Q: The target is a predicted nucleotidyltransferase from Fretibacterium: MLPSITLESEQGQLTKEHIAALIQPVAKKYGIKAVWIFGSRARGDHRPDSDVDLLIRLDGETVNGFAIGGIYNDLNKAIPNIDVDMIEESALEDRLKNLSRSHVNFKKNVLRERVLLYAEN

The starting nanobody, numbered sequentially, is: QVQLVESGGGLVQAGGTLKLSCAASGSTISNYNMAWYRQAPGKQRELVASIRSGGSIYYADSVKGRFTISKDNAENTLYLRMNSLKPEDTAVYYCKAKSSIYYDREPYWGQGTQVTVSS

Modelled complex:
């Protein structure tokens, strides 16, 4: 069980542990297989108002536009005043079809930097 | 480099309608996650609505059912249609764009447009 935590300091900073706690009910609600954080908050060089960048893994049966929209909505509600940028793992793989340098670099950096926040049992 | 210019704000009576536009230049917005934020005097900036490049949409509970976000890639413009406006919707509204294809890029922000709803 995660410890009781103060959601934000007076400066508005969130820790990875805070974010993990905030997103856990959403992950359970939708049967999300895994959630990682990436970007500046994963590296630790973020500003207090930096986006929360999440990569999520779903099984094939939950991947549809309605479920994706619901997950996105609920993640943004769970972390107030901070924009949640969400990438579904299958969408990251689909970007390989373009083979652009920016696309390959994007996938490479996400996979290199990601830190696990949640995994289904 | 992307530039964002908001327009469509103004003074409106409660119950009224406004449509905000955010015209983008310097790049096409098709590969950008975009959002509307607002900030009232003395309050923190809050996320109002967002739309991902893949089409997923979020609305804050305070505006759900009244506001509609849309993105027109052909016009390179983000919209926010605001119906049933309330005095508590009074704020400066900001457009935000963040690349969905270039890693770790800072978002672009517009200058904001004032919306004032009188009772």
């Amino acid at each position: 069980m995660l410890p009781s935590i103060t959601l934000e300091s007076e400066q508005g900073q969130l820790t990875k542990e805070h974010i993990a706690a905030l997103i856990q009910p959403v992950a359970k609600k939708y049967g999300i297989k895994a959630v990682w954080i990436f970007g500046s908050r994963a590296r630790g060089d973020h500003r207090p108002d930096s986006d929360v960048d999440l990569l999520i893994r779903l099984d094939g049966e939950t991947v549809n536009g309605f479920a994706i929209g619901g997950i996105y909505n609920d993640l943004n509600k769970a972390i107030p005043n901070i924009d949640v940028d969400m990438i579904e793992e299958s969408a990251l793989e689909d970007r390989l079809k373009n083979l652009s340098r920016s696309h390959v670099n994007f996938k490479k950096n996400v996979l290199r930097e990601r830190v696990l926040l949640y995994a289904e049992n | 480099q992307v530039q964002l210019v908001e327009s469509g704000g103004g003074l409106v009576q409660a119950g009224g309608t406004l449509k905000l536009s955010c015209a983008a230049s310097g790049s096409t917005i098709s590969n950008y996650n975009m959002a509307w934020y607002r900030q009232a005097p003395g309050k923190q900036r809050e996320l109002v609505a967002s739309i991902r490049s893949g089409g997923s949409i979020y609305y804050a509970d305070s505006v759900k059912g009244r506001f509609t976000i849309s993105k027109d890639n052909a016009e390179n413009t983000l919209y926010l249609r605001m119906n049933s406006l309330k005095p508590e919707d009074t704020a400066v509204y900001y457009c935000k764009a963040k690349s969905s294809i270039y890693y770790d890029r800072e978002p672009y922000w517009g200058q904001g447009t004032q919306v004032t709803v009188s009772s």

A: All structures, and all gains or losses in binding, are computed rather than measured.

Q: What do S56I and I101L do to the starting design?

A: They are predicted to strengthen binding, and this mutant becomes the running best. In CDR2, Ser56 touched only target Tyr72; isoleucine also reaches Ile68 and Gly69. In CDR3, position 101 stays marginal, so the added hydrophobic contact is the likelier cause.

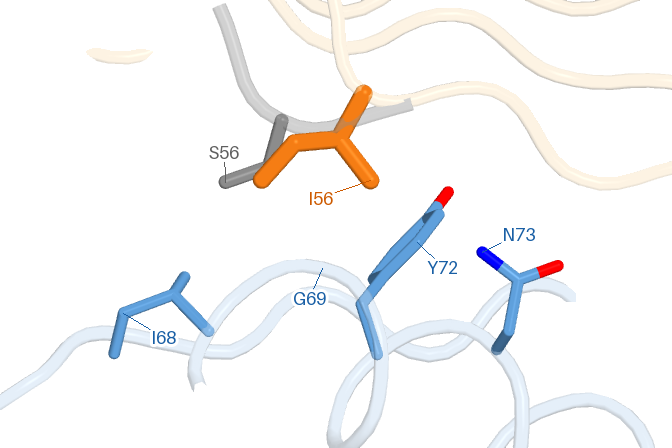
S56I beside target Ile68, Gly69 and Tyr72, with the old side chain gray, the new orange and target residues blue. Here and below, any dashes link polar atoms that lie close in one sampled model; the description keeps to bonds found in a majority of the models.

Q: What about K98R, Y102G and Y103E in CDR3?

A: Predicted binding is about unchanged, so the running best stays. Arginine keeps Lys98's salt bridges to target Asp51, Asp53 and Asp85. Losing the tyrosines costs packing, notably against target Phe38, Phe106 and Val110, but Glu103 hydrogen-bonds to target Ser102 and Asn105, and binder Arg105 gains salt bridges, perhaps compensating.

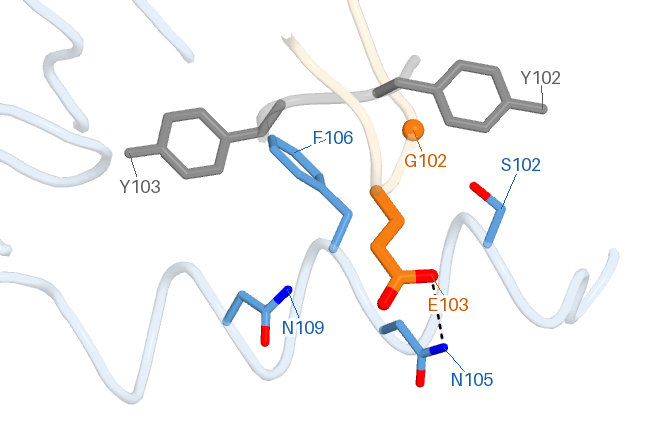
Y103E and Y102G near target Ser102, Asn105 and Phe106.

Q: And S50Y with L101G?

A: The modelled interface deteriorates sharply, leaving no reliable pose. CDR2's Ser50 hydrogen-bonded to target Tyr72, and a ring may not fit there. Glycine could also loosen CDR3.

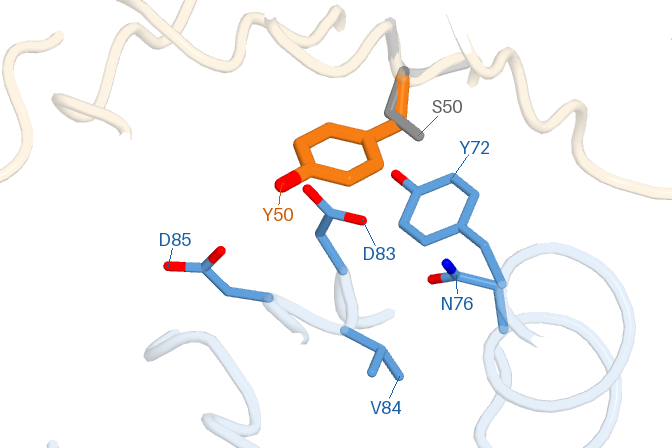
S50Y overlaid on the earlier pose, near target Tyr72 and Asp83.

Q: How do S50L, Y102D and Y103E fare?

A: Computed binding goes far down, with no dependable placement. Leucine cannot make Ser50's hydrogen bond, and replacing both tyrosines with acids adds negative charge near an acidic part of the target. Either could matter.

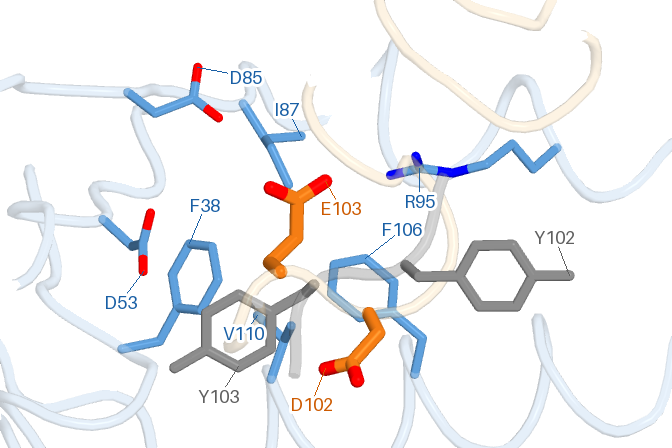
Y103E and Y102D with target Phe38, Asp53, Asp85 and Phe106.

Q: What follows from Y58L and L101I?

A: They are predicted to be very damaging, and no convincing complex forms. CDR2's Tyr58 lay against target Tyr72, Asn73, Asn76 and Lys77, a helical surface leucine may cover poorly. L101I merely restores the starting residue.

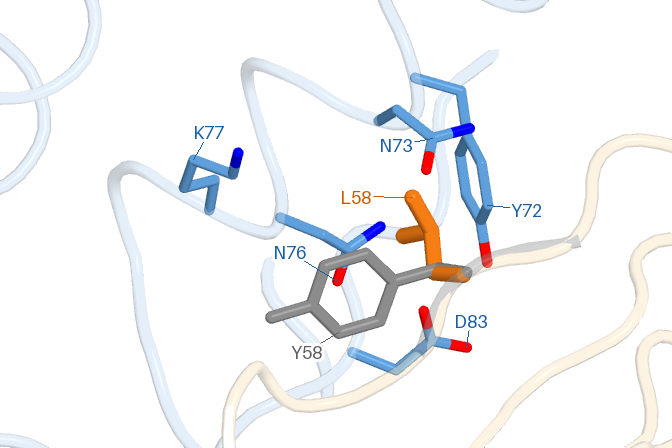
Y58L overlaid on the earlier pose, near target Tyr72, Asn76 and Lys77.

Q: Suppose the edits are I56T and Y102G?

A: They are predicted to be tolerated, without displacing the running best. Threonine keeps target Gly69 and Tyr72 but loses Ile68, while glycine gives up target Ser102. The pose shifts, and a new salt bridge from binder Arg105 to target Asp53 may offset the losses.

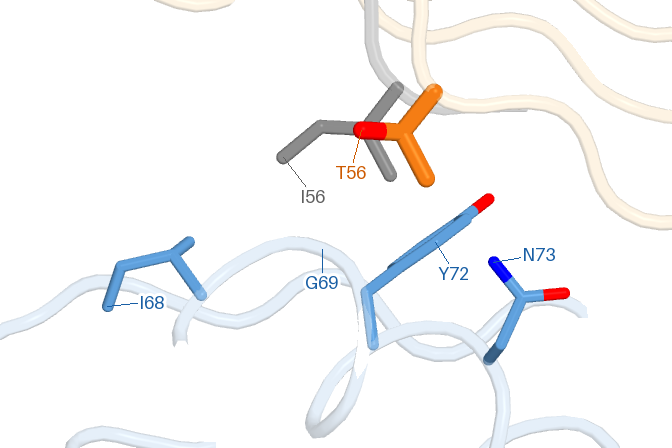
I56T beside target Ile68, Gly69 and Tyr72.

Q: What happens with S50G and E106D?

A: Predicted binding is greatly reduced. CDR3's Asp106 retains the salt bridge to target Arg47, but Gly50 loses the hydrogen bond to target Tyr72. The binder shifts, and its framework residues Tyr37 and Leu47 lose hydrogen bonds to the target backbone at Asp83 and Asn81. Ser50 may help hold that alignment.

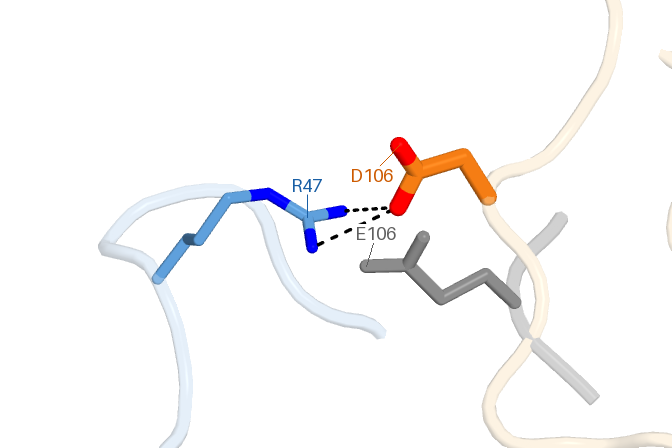
E106D beside target Arg47.

Q: How about N33Y and R52Y?

A: They are predicted to weaken binding severely, leaving the pose uncertain. CDR1's Asn33 hydrogen-bonded to target Asp85, while CDR2's Arg52 formed a salt bridge with it and bonded to the Met86 backbone. Tyrosines remove that charge and may crowd the strand.

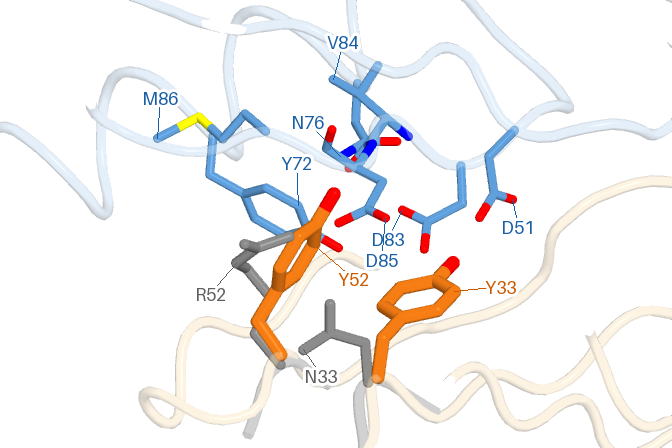
R52Y and N33Y overlaid on the earlier pose, near target Asp85 and Met86.

Q: And K98L with L101R?

A: Computed binding goes down. Leucine cannot replace Lys98's salt bridges to target Asp51, Asp53 and Asp85, Arg101 finds no stable partner, and the pose moves. The charge at 98 probably matters and is not made up at 101.

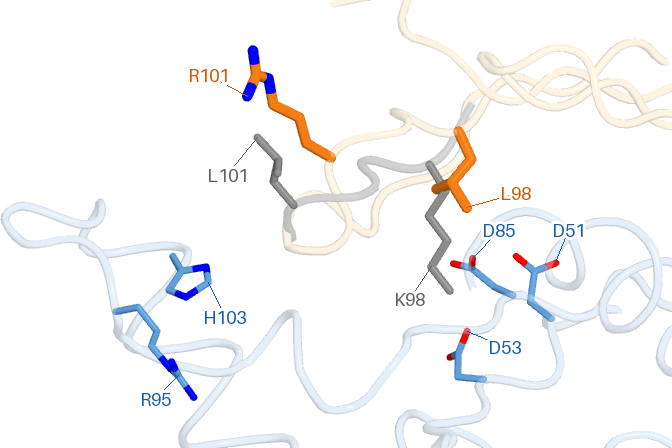
K98L and L101R near target Asp51, Asp53, Asp85 and Arg95.

Q: What do K96Y and S100W do in CDR3?

A: The modelled interface deteriorates badly, with no trustworthy pose. Lys96 paired with target Asp51 and Asp83, and Ser100 made a backbone hydrogen bond with target Arg95. Lost charge, added bulk or both could be responsible.

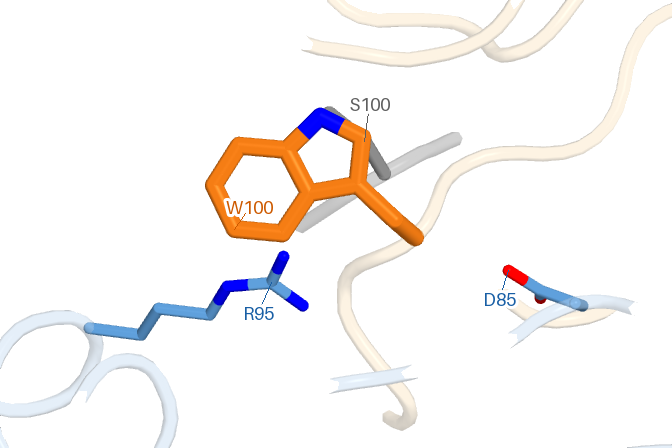
S100W overlaid on the earlier pose, near target Asp85 and Arg95.

Q: What about S100A and Y102F?

A: Predicted binding holds about level, and the running best stands. Ala100 loses the bond to target Arg95, while phenylalanine rests against target Ser102 as tyrosine did. Neither hydroxyl appears essential.

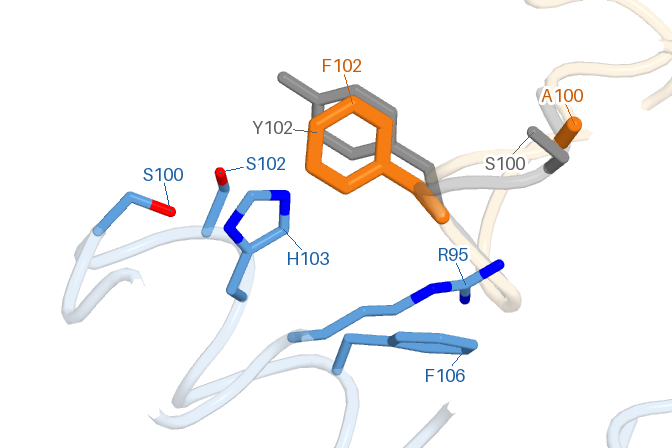
Y102F and S100A near target Arg95 and Ser102.

Q: And R52K with E106D?

A: The pair is predicted to be tolerated, though not carried forward. Lysine keeps Arg52's contacts with target Tyr72 and Asp85, adds a salt bridge to Asp83, and bonds to the backbone of Val84 instead of Met86. Asp106 lets go of target Arg47, suggesting that bridge is dispensable.

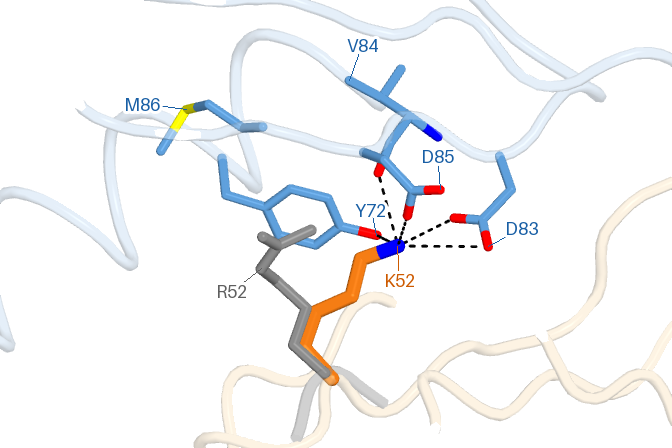
R52K among target Tyr72, Asp83, Val84 and Asp85.

Q: How do I56G, I57T and L101I fare?

A: Computed binding drops steeply, and no credible pose emerges. Glycine removes Ile56's packing against target Ile68, Gly69 and Tyr72 and may make CDR2 too flexible. Ile57 bonded to target Asn73 through its backbone, which threonine could also do, though no edit is isolated.

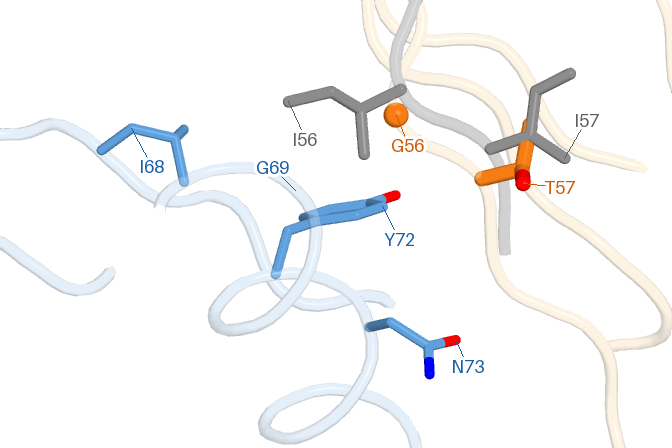
I56G and I57T near target Ile68, Gly69, Tyr72 and Asn73.

Q: What comes of I56N, L101F and Y102G?

A: They are predicted to weaken binding. Phe101 gains packing against target Arg95, His103 and Phe106, but Asn56 loses target Ile68 and Gly102 only grazes the surface. Threonine lost Ile68 too without a penalty, so the contacts do not fully explain this.

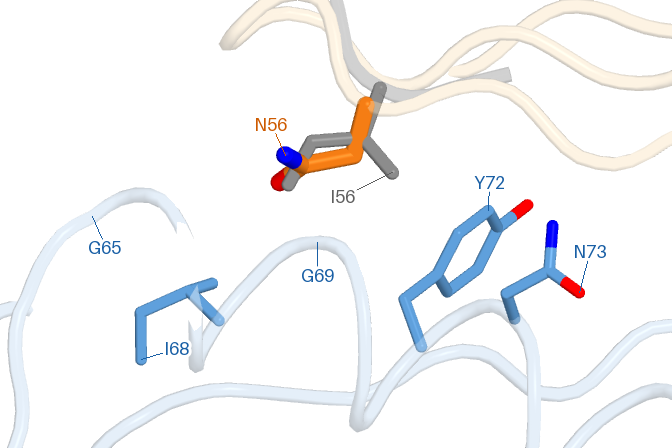
I56N beside target Ile68, Gly69 and Tyr72.

Q: What about Y58F and Y103E?

A: Predicted binding is improved, making this mutant the running best. Phenylalanine keeps Tyr58's contacts along the target helix, suggesting the ring is what counts. Glu103 gives up target Phe38, Val110 and Glu113, while binder Tyr102 moves from target Ser102 onto Ile87, Ala91, His103 and Phe106. That repacking may explain the gain, despite binder Arg52 losing its salt bridge.

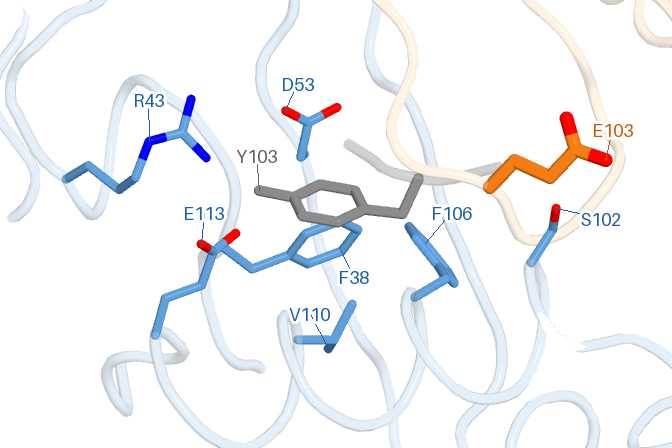
Y103E near target Phe38, Phe106, Val110 and Glu113.

Q: And N33V with Y102W?

A: They are predicted to be strongly damaging. Val33 loses asparagine's faint contact with target Asp85. Tryptophan leaves the patch Tyr102 occupied and touches only target Ser102, perhaps because it is too large. Binder Leu47 also loses its backbone bond to target Asn81.

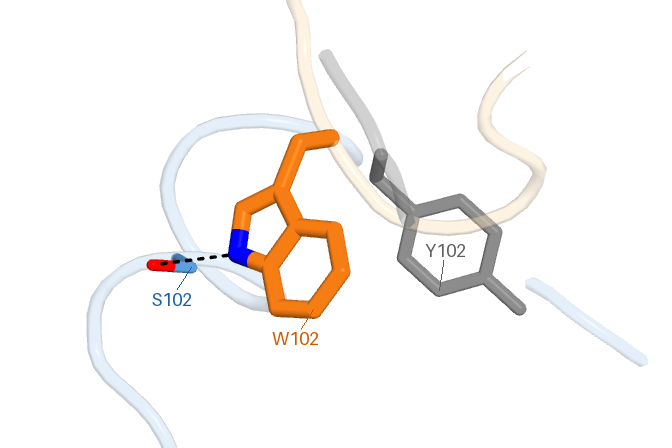
Y102W beside target Ser102.

Q: What do S50N, I57T and Y102M do?

A: The modelled interface improves, and all three edits enter the running best. Asn50 keeps the hydrogen bond to target Tyr72 and adds one to Asp83. Flexible Met102 retains tyrosine's hydrophobic contacts, reaches target Leu92 and bonds backbone to backbone with target His103. These gains plausibly outweigh Thr57's lost bond to target Asn73 and binder Ile56's lost packing.

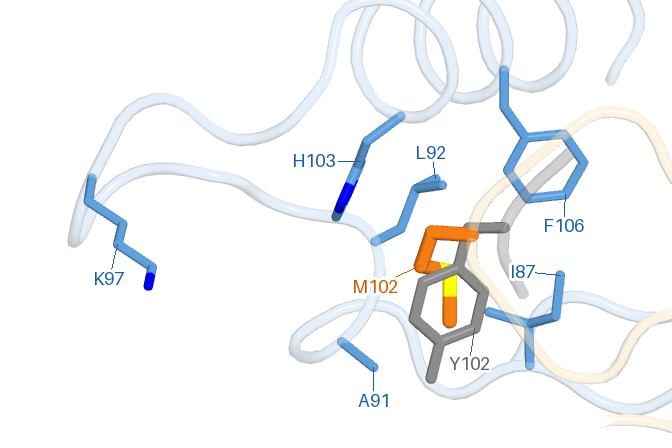
Y102M among target Ile87, Ala91, Leu92, His103 and Phe106.

Q: How about R52G, I56L and K96I?

A: Computed binding goes down drastically, with no settled pose. Glycine removes Arg52's packing against target Tyr72, and isoleucine cannot make Lys96's salt bridges to target Asp51 and Asp83. Ile56 was already marginal, so its replacement seems less to blame.

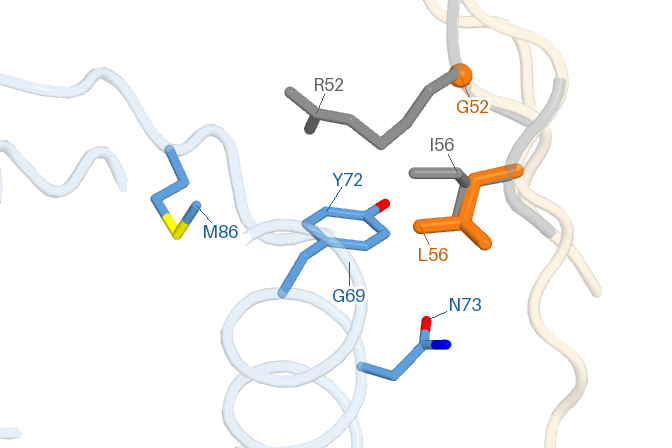
I56L and R52G overlaid on the earlier pose, near target Gly69 and Tyr72.

Q: And K98R with M102G?

A: Predicted binding is reduced. Arg98 keeps target Asp51 and Asp53 but loses Asp85, and glycine abandons Met102's hydrophobic patch. Both residues appeared in a tolerated mutant earlier, when position 102 touched only target Ser102; there is probably more to lose now.

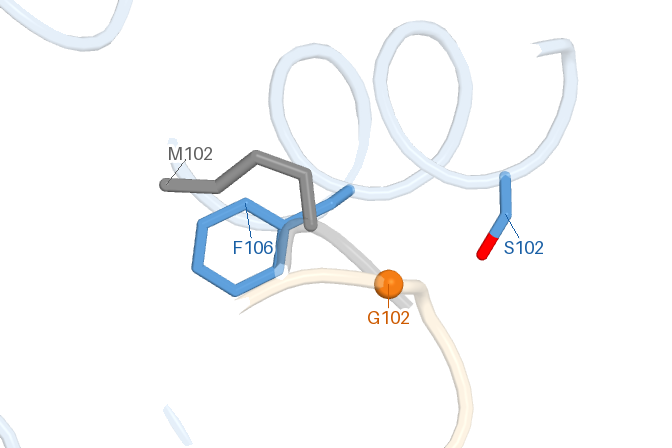
M102G near target Ser102 and Phe106.

Q: Which design is best overall?

A: The one carrying S50N, S56I, I57T, Y58F, I101L, Y102M and Y103E, predicted to bind far better than the start: QVQLVESGGGLVQAGGTLKLSCAASGSTISNYNMAWYRQAPGKQRELVANIRSGGITFYADSVKGRFTISKDNAENTLYLRMNSLKPEDTAVYYCKAKSSLMEDREPYWGQGTQVTVSS

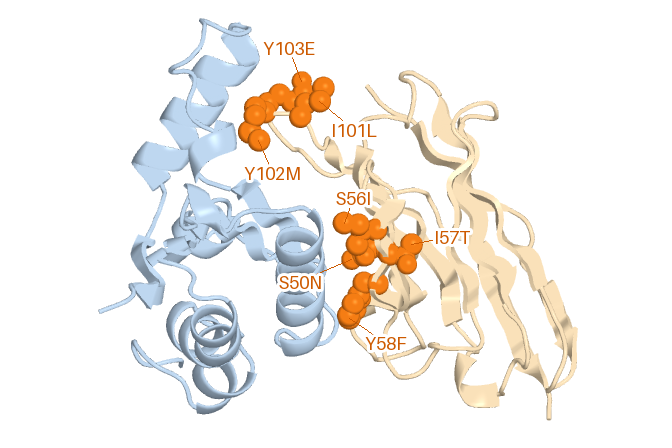
The final complex, with the target pale blue, the binder pale orange and changed side chains as orange spheres.

Q: What does this target want from a binder?

A: The predictions favor positive side chains at binder positions 96 and 98, facing target Asp51, Asp53, Asp83 and Asp85, with Arg105 assisting. They favor methionine at 102 against the hydrophobic patch of target Ile87, Ala91, Leu92 and Phe106. In CDR2 they favor a small hydrogen-bonding residue at 50, arginine or lysine at 52 against target Tyr72, and an aromatic ring at 58. Framework Tyr37 and Leu47 hold the target loop from Asn81 to Asp83.

They disfavor removing the positive charges at 52, 96 or 98, bulky residues or glycine at 50, and tryptophan or glycine at 102 once it occupies its patch. Because every mutant combines edits, these preferences remain inferences.